# Reading a nanobody interface on a universal stress protein

The surface this nanobody covers on a universal stress protein from Lactobacillaceae takes in a strand near the C-terminus, the helices and loops beside it, and the N-terminal tail.

Target sequence: MSFTPKHILVPTDGSENAKLALTTAIEIAKTSGADIALLQVVAPVYTTTEPLMQDMPSQMMEQARGYLSRLSKDATASTGFANISTHVIQGAPKPTIAKEFPQEHDIDLIVIGATGTNAFERALLGSTTGYVVRSAAIDVLVVKEPA

Starting nanobody: QVQLQESGGGLVMTGGSLRLSCAVSGRTSDRIVIAWFRQAPGKEREFVSGMLVIFDLPYSADSVKDRFTISRDKTKNTVYLQMNSLKPEDTAVYYCAAVQLPRLYLSSDPEDFSYWGQGTQVTVSS

The predicted pose of the binder on its target:
Amino acid sequence: MSFTPKHILVPTDGSENAKLALTTAIEIAKTSGADIALLQVVAPVYTTTEPLMQDMPSQMMEQARGYLSRLSKDATASTGFANISTHVIQGAPKPTIAKEFPQEHDIDLIVIGATGTNAFERALLGSTTGYVVRSAAIDVLVVKEPA
Amino acid sequence: QVQLQESGGGLVMTGGSLRLSCAVSGRTSDRIVIAWFRQAPGKEREFVSGMLVIFDLPYSADSVKDRFTISRDKTKNTVYLQMNSLKPEDTAVYYCAAVQLPRLYLSSDPEDFSYWGQGTQVTVSS
């Protein structure tokens, strides 16, 4: 008796653990036949009146698209798995990852990297990963480098 | 209740191979991690390799990931640890352990594991 994911979400947020989360999701997807949605959420800039910030959302979105394209291509080259879509969304990271994107794209598993030096349950407070674990209605697999 | 029984330990020369078995019995869900830990004399138990059963997802300590492979036989409800290129540093008692997870994460902390086997000795001689 096993859960067979069909649509896996890997949120990246540019973290170093994004590669581990994607590699783990690929291992699962190779067995289950799932597709993978690779997602970066670009938060709006709220804190400044400086003129350069009017172009910042477009530049950040373009940087994120480049990053996800590279990450996807490198993962396909190393694993042979190609069923990866990339998504860059402007919005609030926590509710987008935990609720909005999964609902819109029928995500049934989130694979997300742990952040910080203490990646166990106590260390997840206040992070995006911690919010997703507490708030998502679907299964969340948290990955961290073994010690 | 989950019961774990290890087998397959023994004496082997450096560079040799062994395959450990962990027979899993009792009532389990597939939301379970089965893992191998080892304890050398005078040292604490350390994580070796584990499997999140629901996805047949293996994960291993960096020190062994290139030499040890964990696998499962679903029909026998048995988890195996294939140990290749053994070194004297691998000498230890090897324990099979299990935990049923309220949420999915890959644990390598012995304190997270609720069920333990009796252990099997692996001795690697030069």
């Amino acid at each position: 008796m096993s859960f067979t994911p069909k649509h896996i979400l890997v949120p990246t947020d540019g973290s170093e653990n994004a590669k581990l989360a994607l590699t783990t999701a690929i291992e699962i997807a190779k067995t289950s036949g799932a597709d993978i949605a690779l997602l970066q959420v670009v938060a709006p800039v709220y804190t400044t009146t400086e003129p350069l910030m009017q172009d910042m959302p477009s530049q950040m979105m373009e940087q994120a698209r480049g990053y996800l394209s590279r990450l996807s291509k490198d993962a396909t080259a190393s694993t042979g798995f190609a069923n990866i879509s990339t998504h860059v969304i402007q919005g609030a990271p926590k509710p987008t990852i935990a609720k909005e994107f999964p609902q819109e794209h029928d995500i049934d598993l989130i694979v997300i990297g742990a952040t910080g030096t203490n990646a166990f349950e106590r260390a997840l407070l206040g992070s995006t990963t911690g919010y997703v674990v507490r708030s998502a209605a679907i299964d969340v697999l948290v990955v961290k480098e073994p010690a | 209740q989950v019961q774990l029984q290890e087998s397959g330990g023994g004496l082997v020369m450096t560079g040799g191979s062994l395959r450990l078995s962990c027979a899993v019995s009792g009532r389990t869900s597939d939301r379970i991690v089965i893992a191998w830990f080892r304890q050398a004399p005078g040292k604490e138990r350390e994580f070796v390799s584990g499997m999140l059963v629901i996805f047949d997802l293996p994960y291993s300590a960096d020190s062994v990931k290139d030499r040890f492979t964990i696998s499962r036989d679903k029909t026998k409800n048995t988890v195996y640890l294939q140990m290749n290129s053994l070194k004297p540093e691998d000498t230890a008692v090897y324990y099979c352990a299990a935990v049923q997870l309220p949420r999915l994460y890959l644990s390598s902390d012995p304190e997270d594991f609720s069920y333990w086997g009796q252990g099997t000795q692996v001795t690697v001689s030069s």

Numbering runs sequentially along each chain, not by an antibody scheme, and residues belong to the nanobody unless marked as the target's. All structures and binding effects here are computed, and experiments would be needed to confirm them. Each candidate is built from and compared with the best design so far, called the reference.

## 1. Y105I

Problem: In CDR3, what follows when Y105I trades an aromatic ring for a branched aliphatic side chain?

Solution: The candidate ranks higher and becomes the reference. Y105 rests against target V142, whereas I105 meets target F120, a suitable nonpolar partner. Target K144 also gains a backbone hydrogen bond with L106, packing from S107 and a salt bridge with D109. Although L106 leaves target L141, the loop seems better seated.

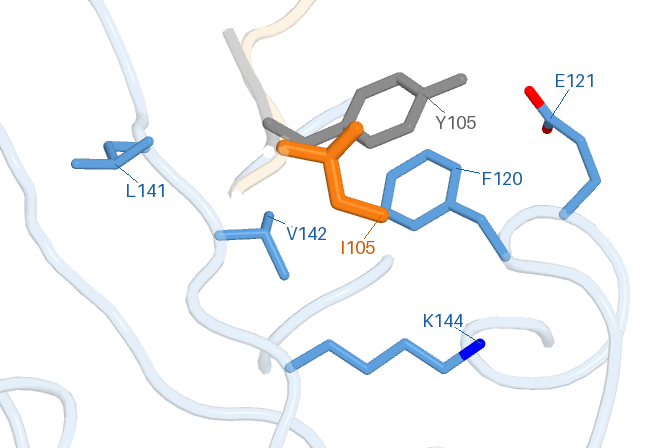
Y105I beside target F120, V142 and K144, with the old side chain gray, the new one orange and target residues blue. Each close-up shows one of several predicted models, with close polar atoms joined by dashes; the text counts only contacts that most of the models share.

## 2. S108L

Problem: Does the larger, nonpolar side chain of S108L matter in CDR3?

Solution: The ranking hardly moves, so the reference stays. Leucine packs against target P146, which serine only grazes, and I54 gains a backbone hydrogen bond with target S2. Extra contacts need not bring a benefit.

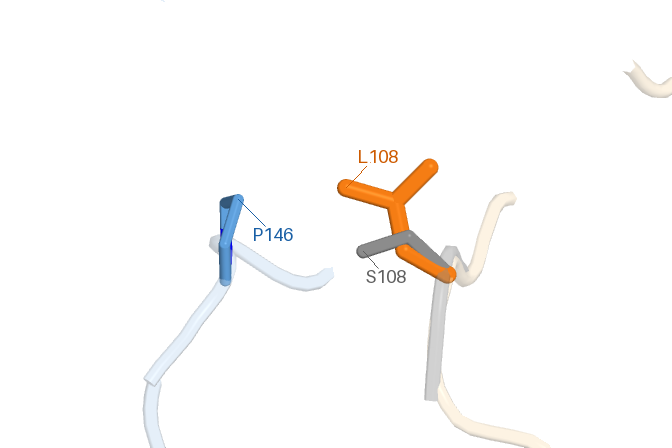
S108L next to target P146.

## 3. F55L

Problem: How does CDR2 respond to the smaller side chain of F55L?

Solution: This candidate is predicted to bind more tightly and is the new reference. Leucine keeps the hydrophobic contacts with target F3, P5 and I28 but no longer reaches target L109, and L104 loses a backbone hydrogen bond with target V140. These losses do not explain the gain; leucine may simply fit the patch more comfortably.

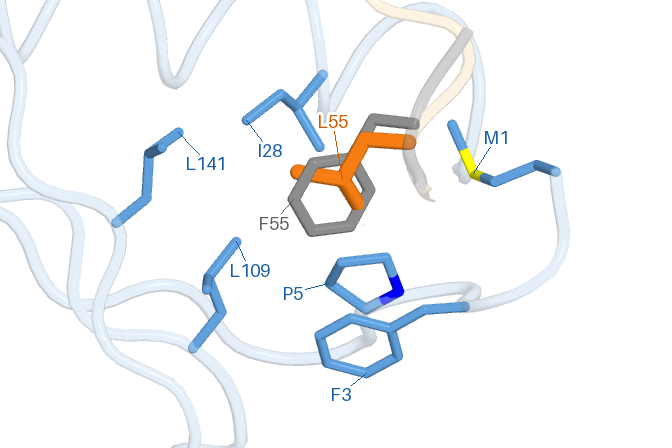
F55L among target F3, P5, I28 and L109.

## 4. S114D

Problem: What does a negative charge late in CDR3, S114D, do?

Solution: The predicted effect is strongly negative. Neither residue holds a lasting contact with the target. Elsewhere, S107 leaves target K144 and L104 meets target D139, shifts that hardly account for so large a drop.

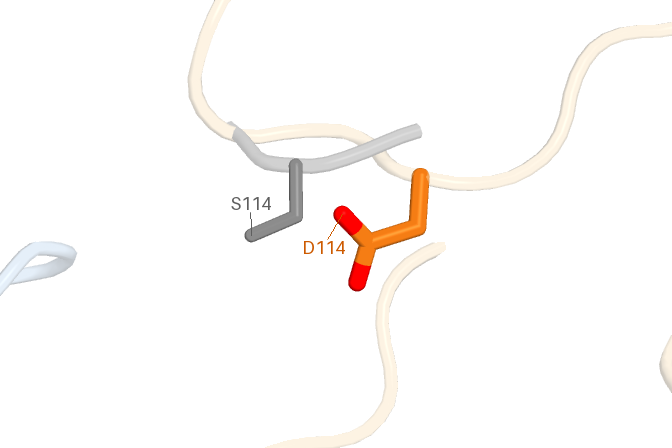
S114D, with no target residue near enough to be drawn.

## 5. I54L

Problem: Does moving a side-chain branch in CDR2 with I54L make a difference?

Solution: The candidate ranks about level and is not kept. Both isomers lie against target F3 and form a backbone hydrogen bond with it, so they appear interchangeable.

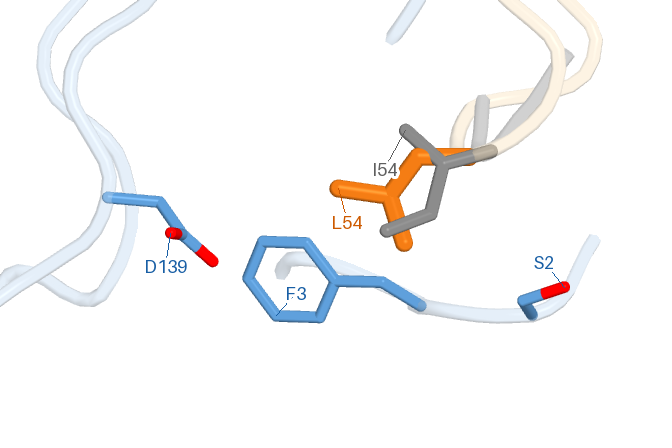
I54L near target S2, F3 and D139.

## 6. I105V and S107K

Problem: What happens when I105V shortens one CDR3 side chain and S107K makes another positive?

Solution: A weaker binder is expected. V105 loses target F120 and only brushes target L141 and V142. K107 gives up serine's contact with target K144, perhaps through charge repulsion. Some packing appears elsewhere, but L106 loses its backbone hydrogen bond with target V142. Neither substitution can be singled out.

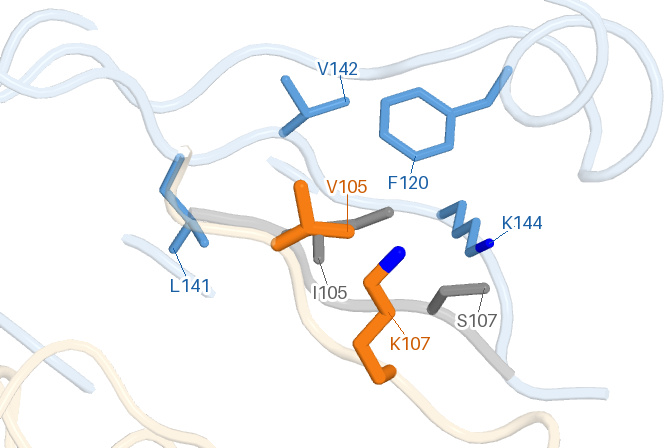
I105V and S107K with target F120, L141, V142 and K144.

## 7. D112T

Problem: How does D112T, which removes a CDR3 charge but stays polar, fare?

Solution: Predicted binding is essentially unchanged, and the reference stands. D112 packs against target F120 and K144, hydrogen-bonding to the backbone of the first and forming a salt bridge with the second. Threonine merely skims that lysine. New hydrogen bonds from R103 to the backbone of target A136 and I138 may compensate.

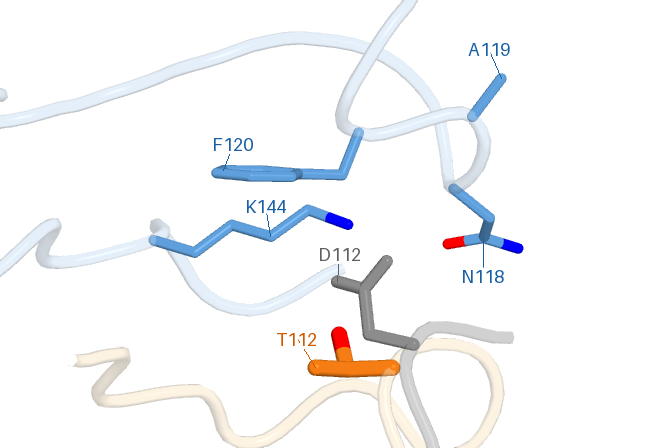
D112T beside target F120 and K144.

## 8. L106A and D112S

Problem: What comes of trimming two CDR3 side chains with L106A and D112S?

Solution: The pair is predicted to destabilize the complex greatly. A106 keeps the backbone hydrogen bond with target V142 but loses the one with target K144, along with packing against target V143. S112 retains none of aspartate's contacts. Either substitution, or both, could be responsible.

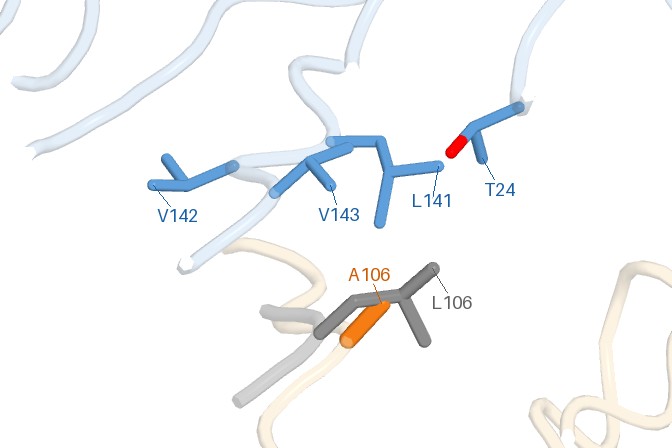
L106A with target T24, V142 and V143.

## 9. L55I

Problem: Does the target distinguish between the isomers in the CDR2 substitution L55I?

Solution: The candidate ranks lower. Isoleucine holds target F3 and I28 but misses target P5, while S107 slips from target K144. With size unchanged, side-chain shape probably matters in this patch.

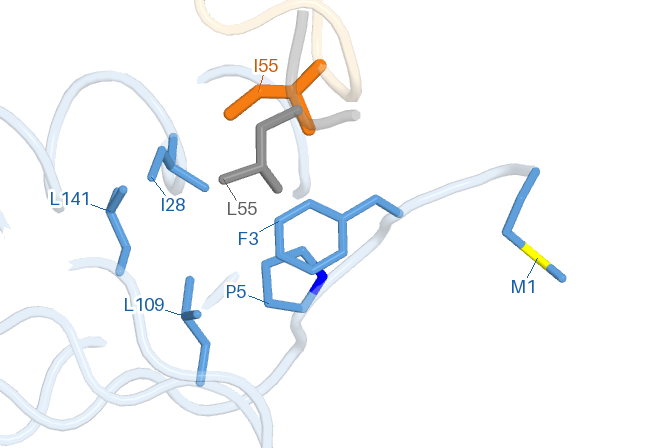
L55I among target F3, P5 and I28.

## 10. D112F

Problem: What is the effect of placing an aromatic ring in CDR3 with D112F?

Solution: Binding is predicted to be much weaker. Phenylalanine still touches target F120 but forms neither the hydrogen bond nor the salt bridge, and L101 loses its own contact with target F120. Since threonine is tolerated, bulk and lost polarity are likelier causes than lost charge alone.

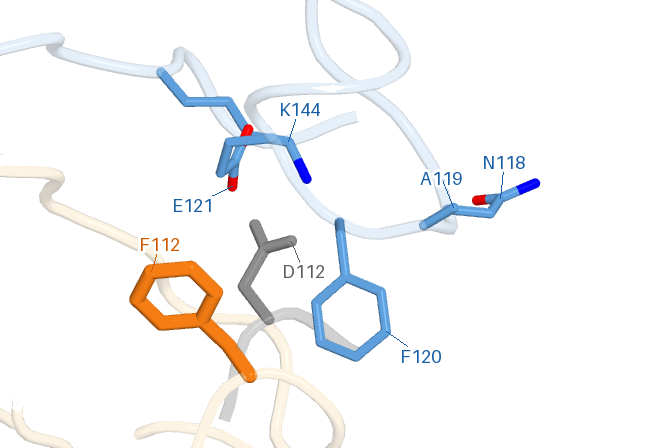
D112F near target F120, E121 and K144.

## 11. L57V

Problem: How much does one carbon count in the CDR2 substitution L57V?

Solution: This candidate ranks far lower. Both side chains sit against target I28, and no other contact changes, so the contacts leave the result unexplained.

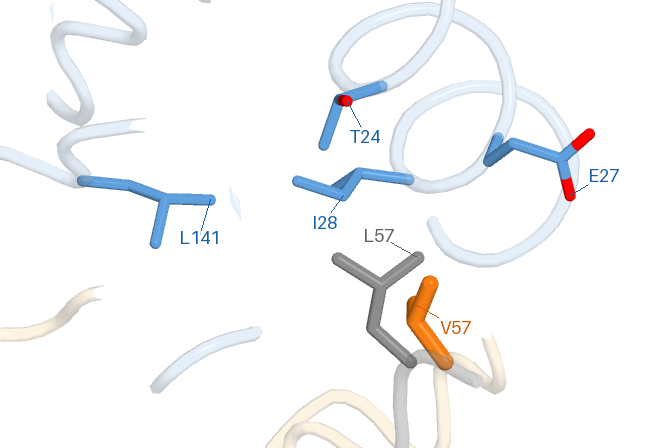
L57V beside target T24, E27 and I28.

## 12. D112V

Problem: Valine resembles threonine in shape, so how does D112V behave?

Solution: The predicted effect is negative. Valine loses aspartate's contacts with target F120 and K144. R103 gains the same hydrogen bonds as with D112T, which suggests that threonine's polar hydroxyl makes the difference.

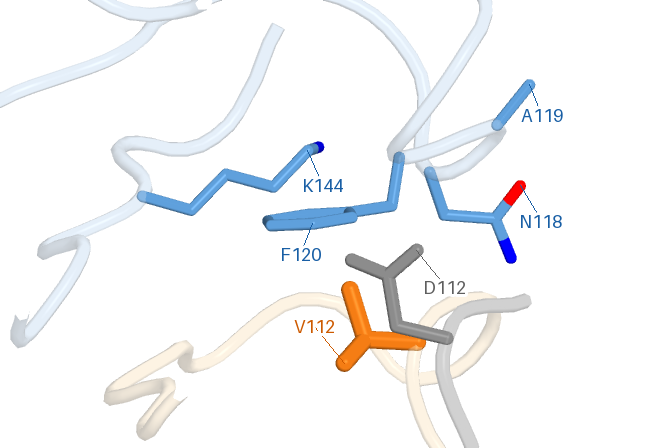
D112V with target N118, F120 and K144.

## 13. I105V and D112A

Problem: What results from combining I105V with D112A?

Solution: The candidate is expected to be a far weaker binder. V105 keeps the contact with target F120 this time, but A112 has no stable partner. L52 and L101 lose packing, and L106 shifts from target V143 to target L141. The cost cannot be divided between the substitutions.

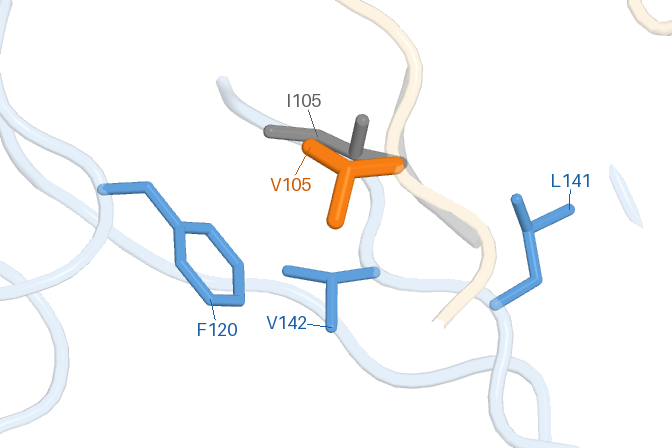
I105V near target F120, L141 and V142.

## 14. I54L and L106R

Problem: What happens when I54L accompanies L106R, a long, charged side chain in CDR3?

Solution: Together they are predicted to stabilize the complex, and both enter the reference. L54 contacts target F3 as before. R106 preserves the backbone hydrogen bonds with target V142 and K144 and the packing against target V143, while also reaching target T24 on a helix. Because I54L alone is neutral, arginine's reach is the likelier source of the gain. R103 also bonds to target A136 and I138, though it does so in unimproved candidates too.

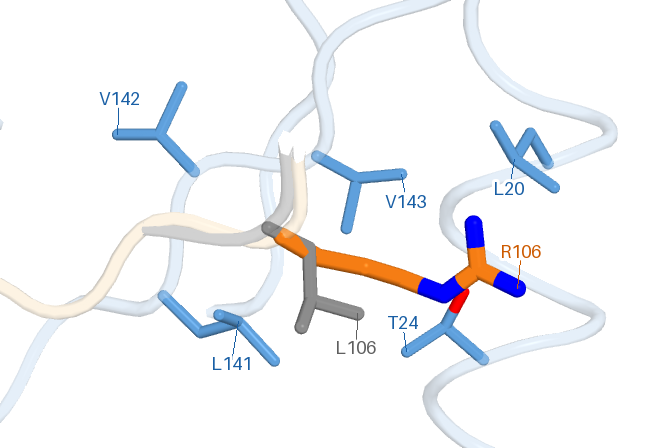
L106R with target L20, T24 and V143.

## 15. L52D and D112K

Problem: How do an added CDR2 charge, L52D, and a reversed CDR3 charge, D112K, play out?

Solution: The candidate ranks far lower, and its placement on the target is too uncertain to read contacts from. In the reference, L52 covers target L141 and D112 pairs with target K144. Charge against a nonpolar surface and repulsion between lysines are both plausible causes.

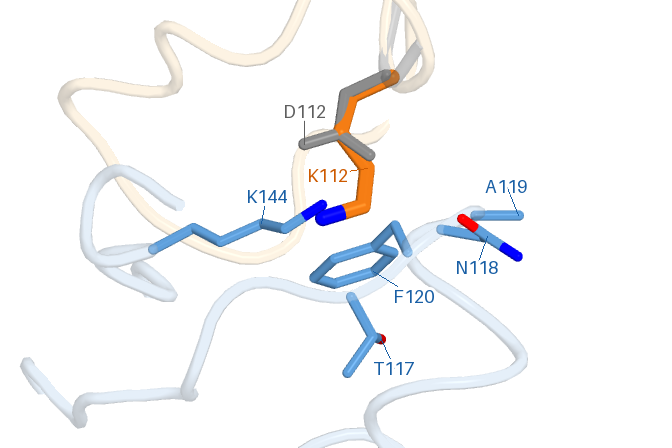
D112K overlaid on the reference pose, near target F120 and K144.

## 16. D109N

Problem: Does changing an acid to an amide in CDR3 with D109N matter?

Solution: The predicted effect is about neutral, so D109 stays. Its salt bridge with target K144 gives way to glancing contacts with target K144 and A147. The bridge seems dispensable, perhaps because D112 pairs with the same lysine.

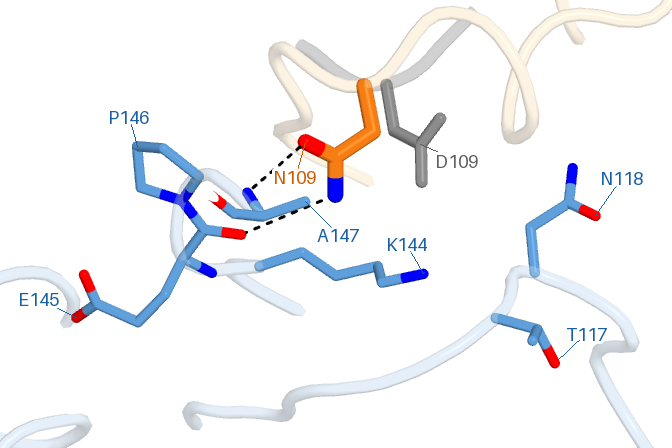
D109N beside target K144 and A147.

## 17. L55N

Problem: What does L55N, polar but similar in size, do in CDR2?

Solution: Much weaker binding is predicted, and no reliable arrangement of the complex emerges. Leucine nestles against target F3, P5 and I28, where an amide would probably shed water without finding hydrogen-bond partners.

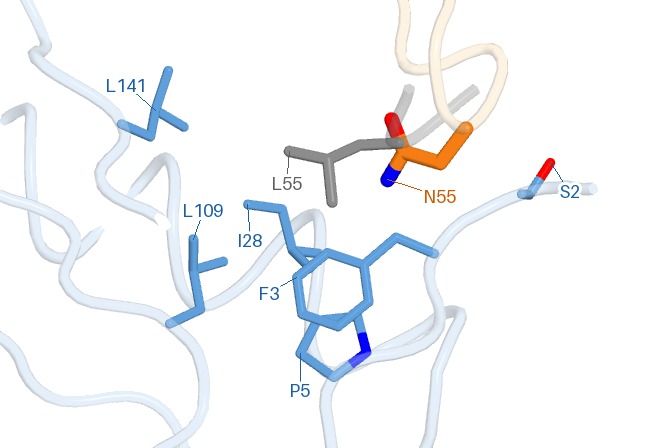
L55N overlaid on the reference pose, among target F3, P5 and I28.

## The resulting design

The best design is candidate 14, which carries I54L, F55L, Y105I and L106R. It ranks far higher than the start, and its interface is predicted with confidence.

Final sequence: QVQLQESGGGLVMTGGSLRLSCAVSGRTSDRIVIAWFRQAPGKEREFVSGMLVLLDLPYSADSVKDRFTISRDKTKNTVYLQMNSLKPEDTAVYYCAAVQLPRLIRSSDPEDFSYWGQGTQVTVSS

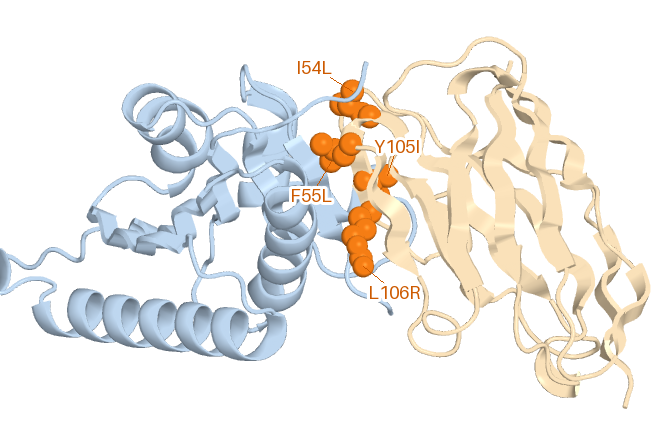
The final complex, with the target pale blue, the nanobody pale orange and the substituted side chains as orange spheres.

The predictions favor a CDR3 that pairs with the target strand, through backbone hydrogen bonds from L104 and R106 to target V140, V142 and K144. They prefer isoleucine at 105, which joins L101 against target F120, and a long side chain such as arginine at 106. R103 bonds to the backbone of target V133, A136 and I138, and R31 pairs with target D139. Position 112 does best with aspartate or threonine, while the charge at 109 appears optional.

In CDR2, the predictions favor nonpolar side chains over target F3, P5, I28 and L141: leucine at 52, 55 and 57, and leucine or isoleucine at 54. They argue against isoleucine or asparagine at 55, valine at 57, valine or phenylalanine at 112, and aspartate at 114. L52D, I105V, L106A and S107K, along with alanine, serine or lysine at 112, also look risky, though each is seen only in a paired substitution.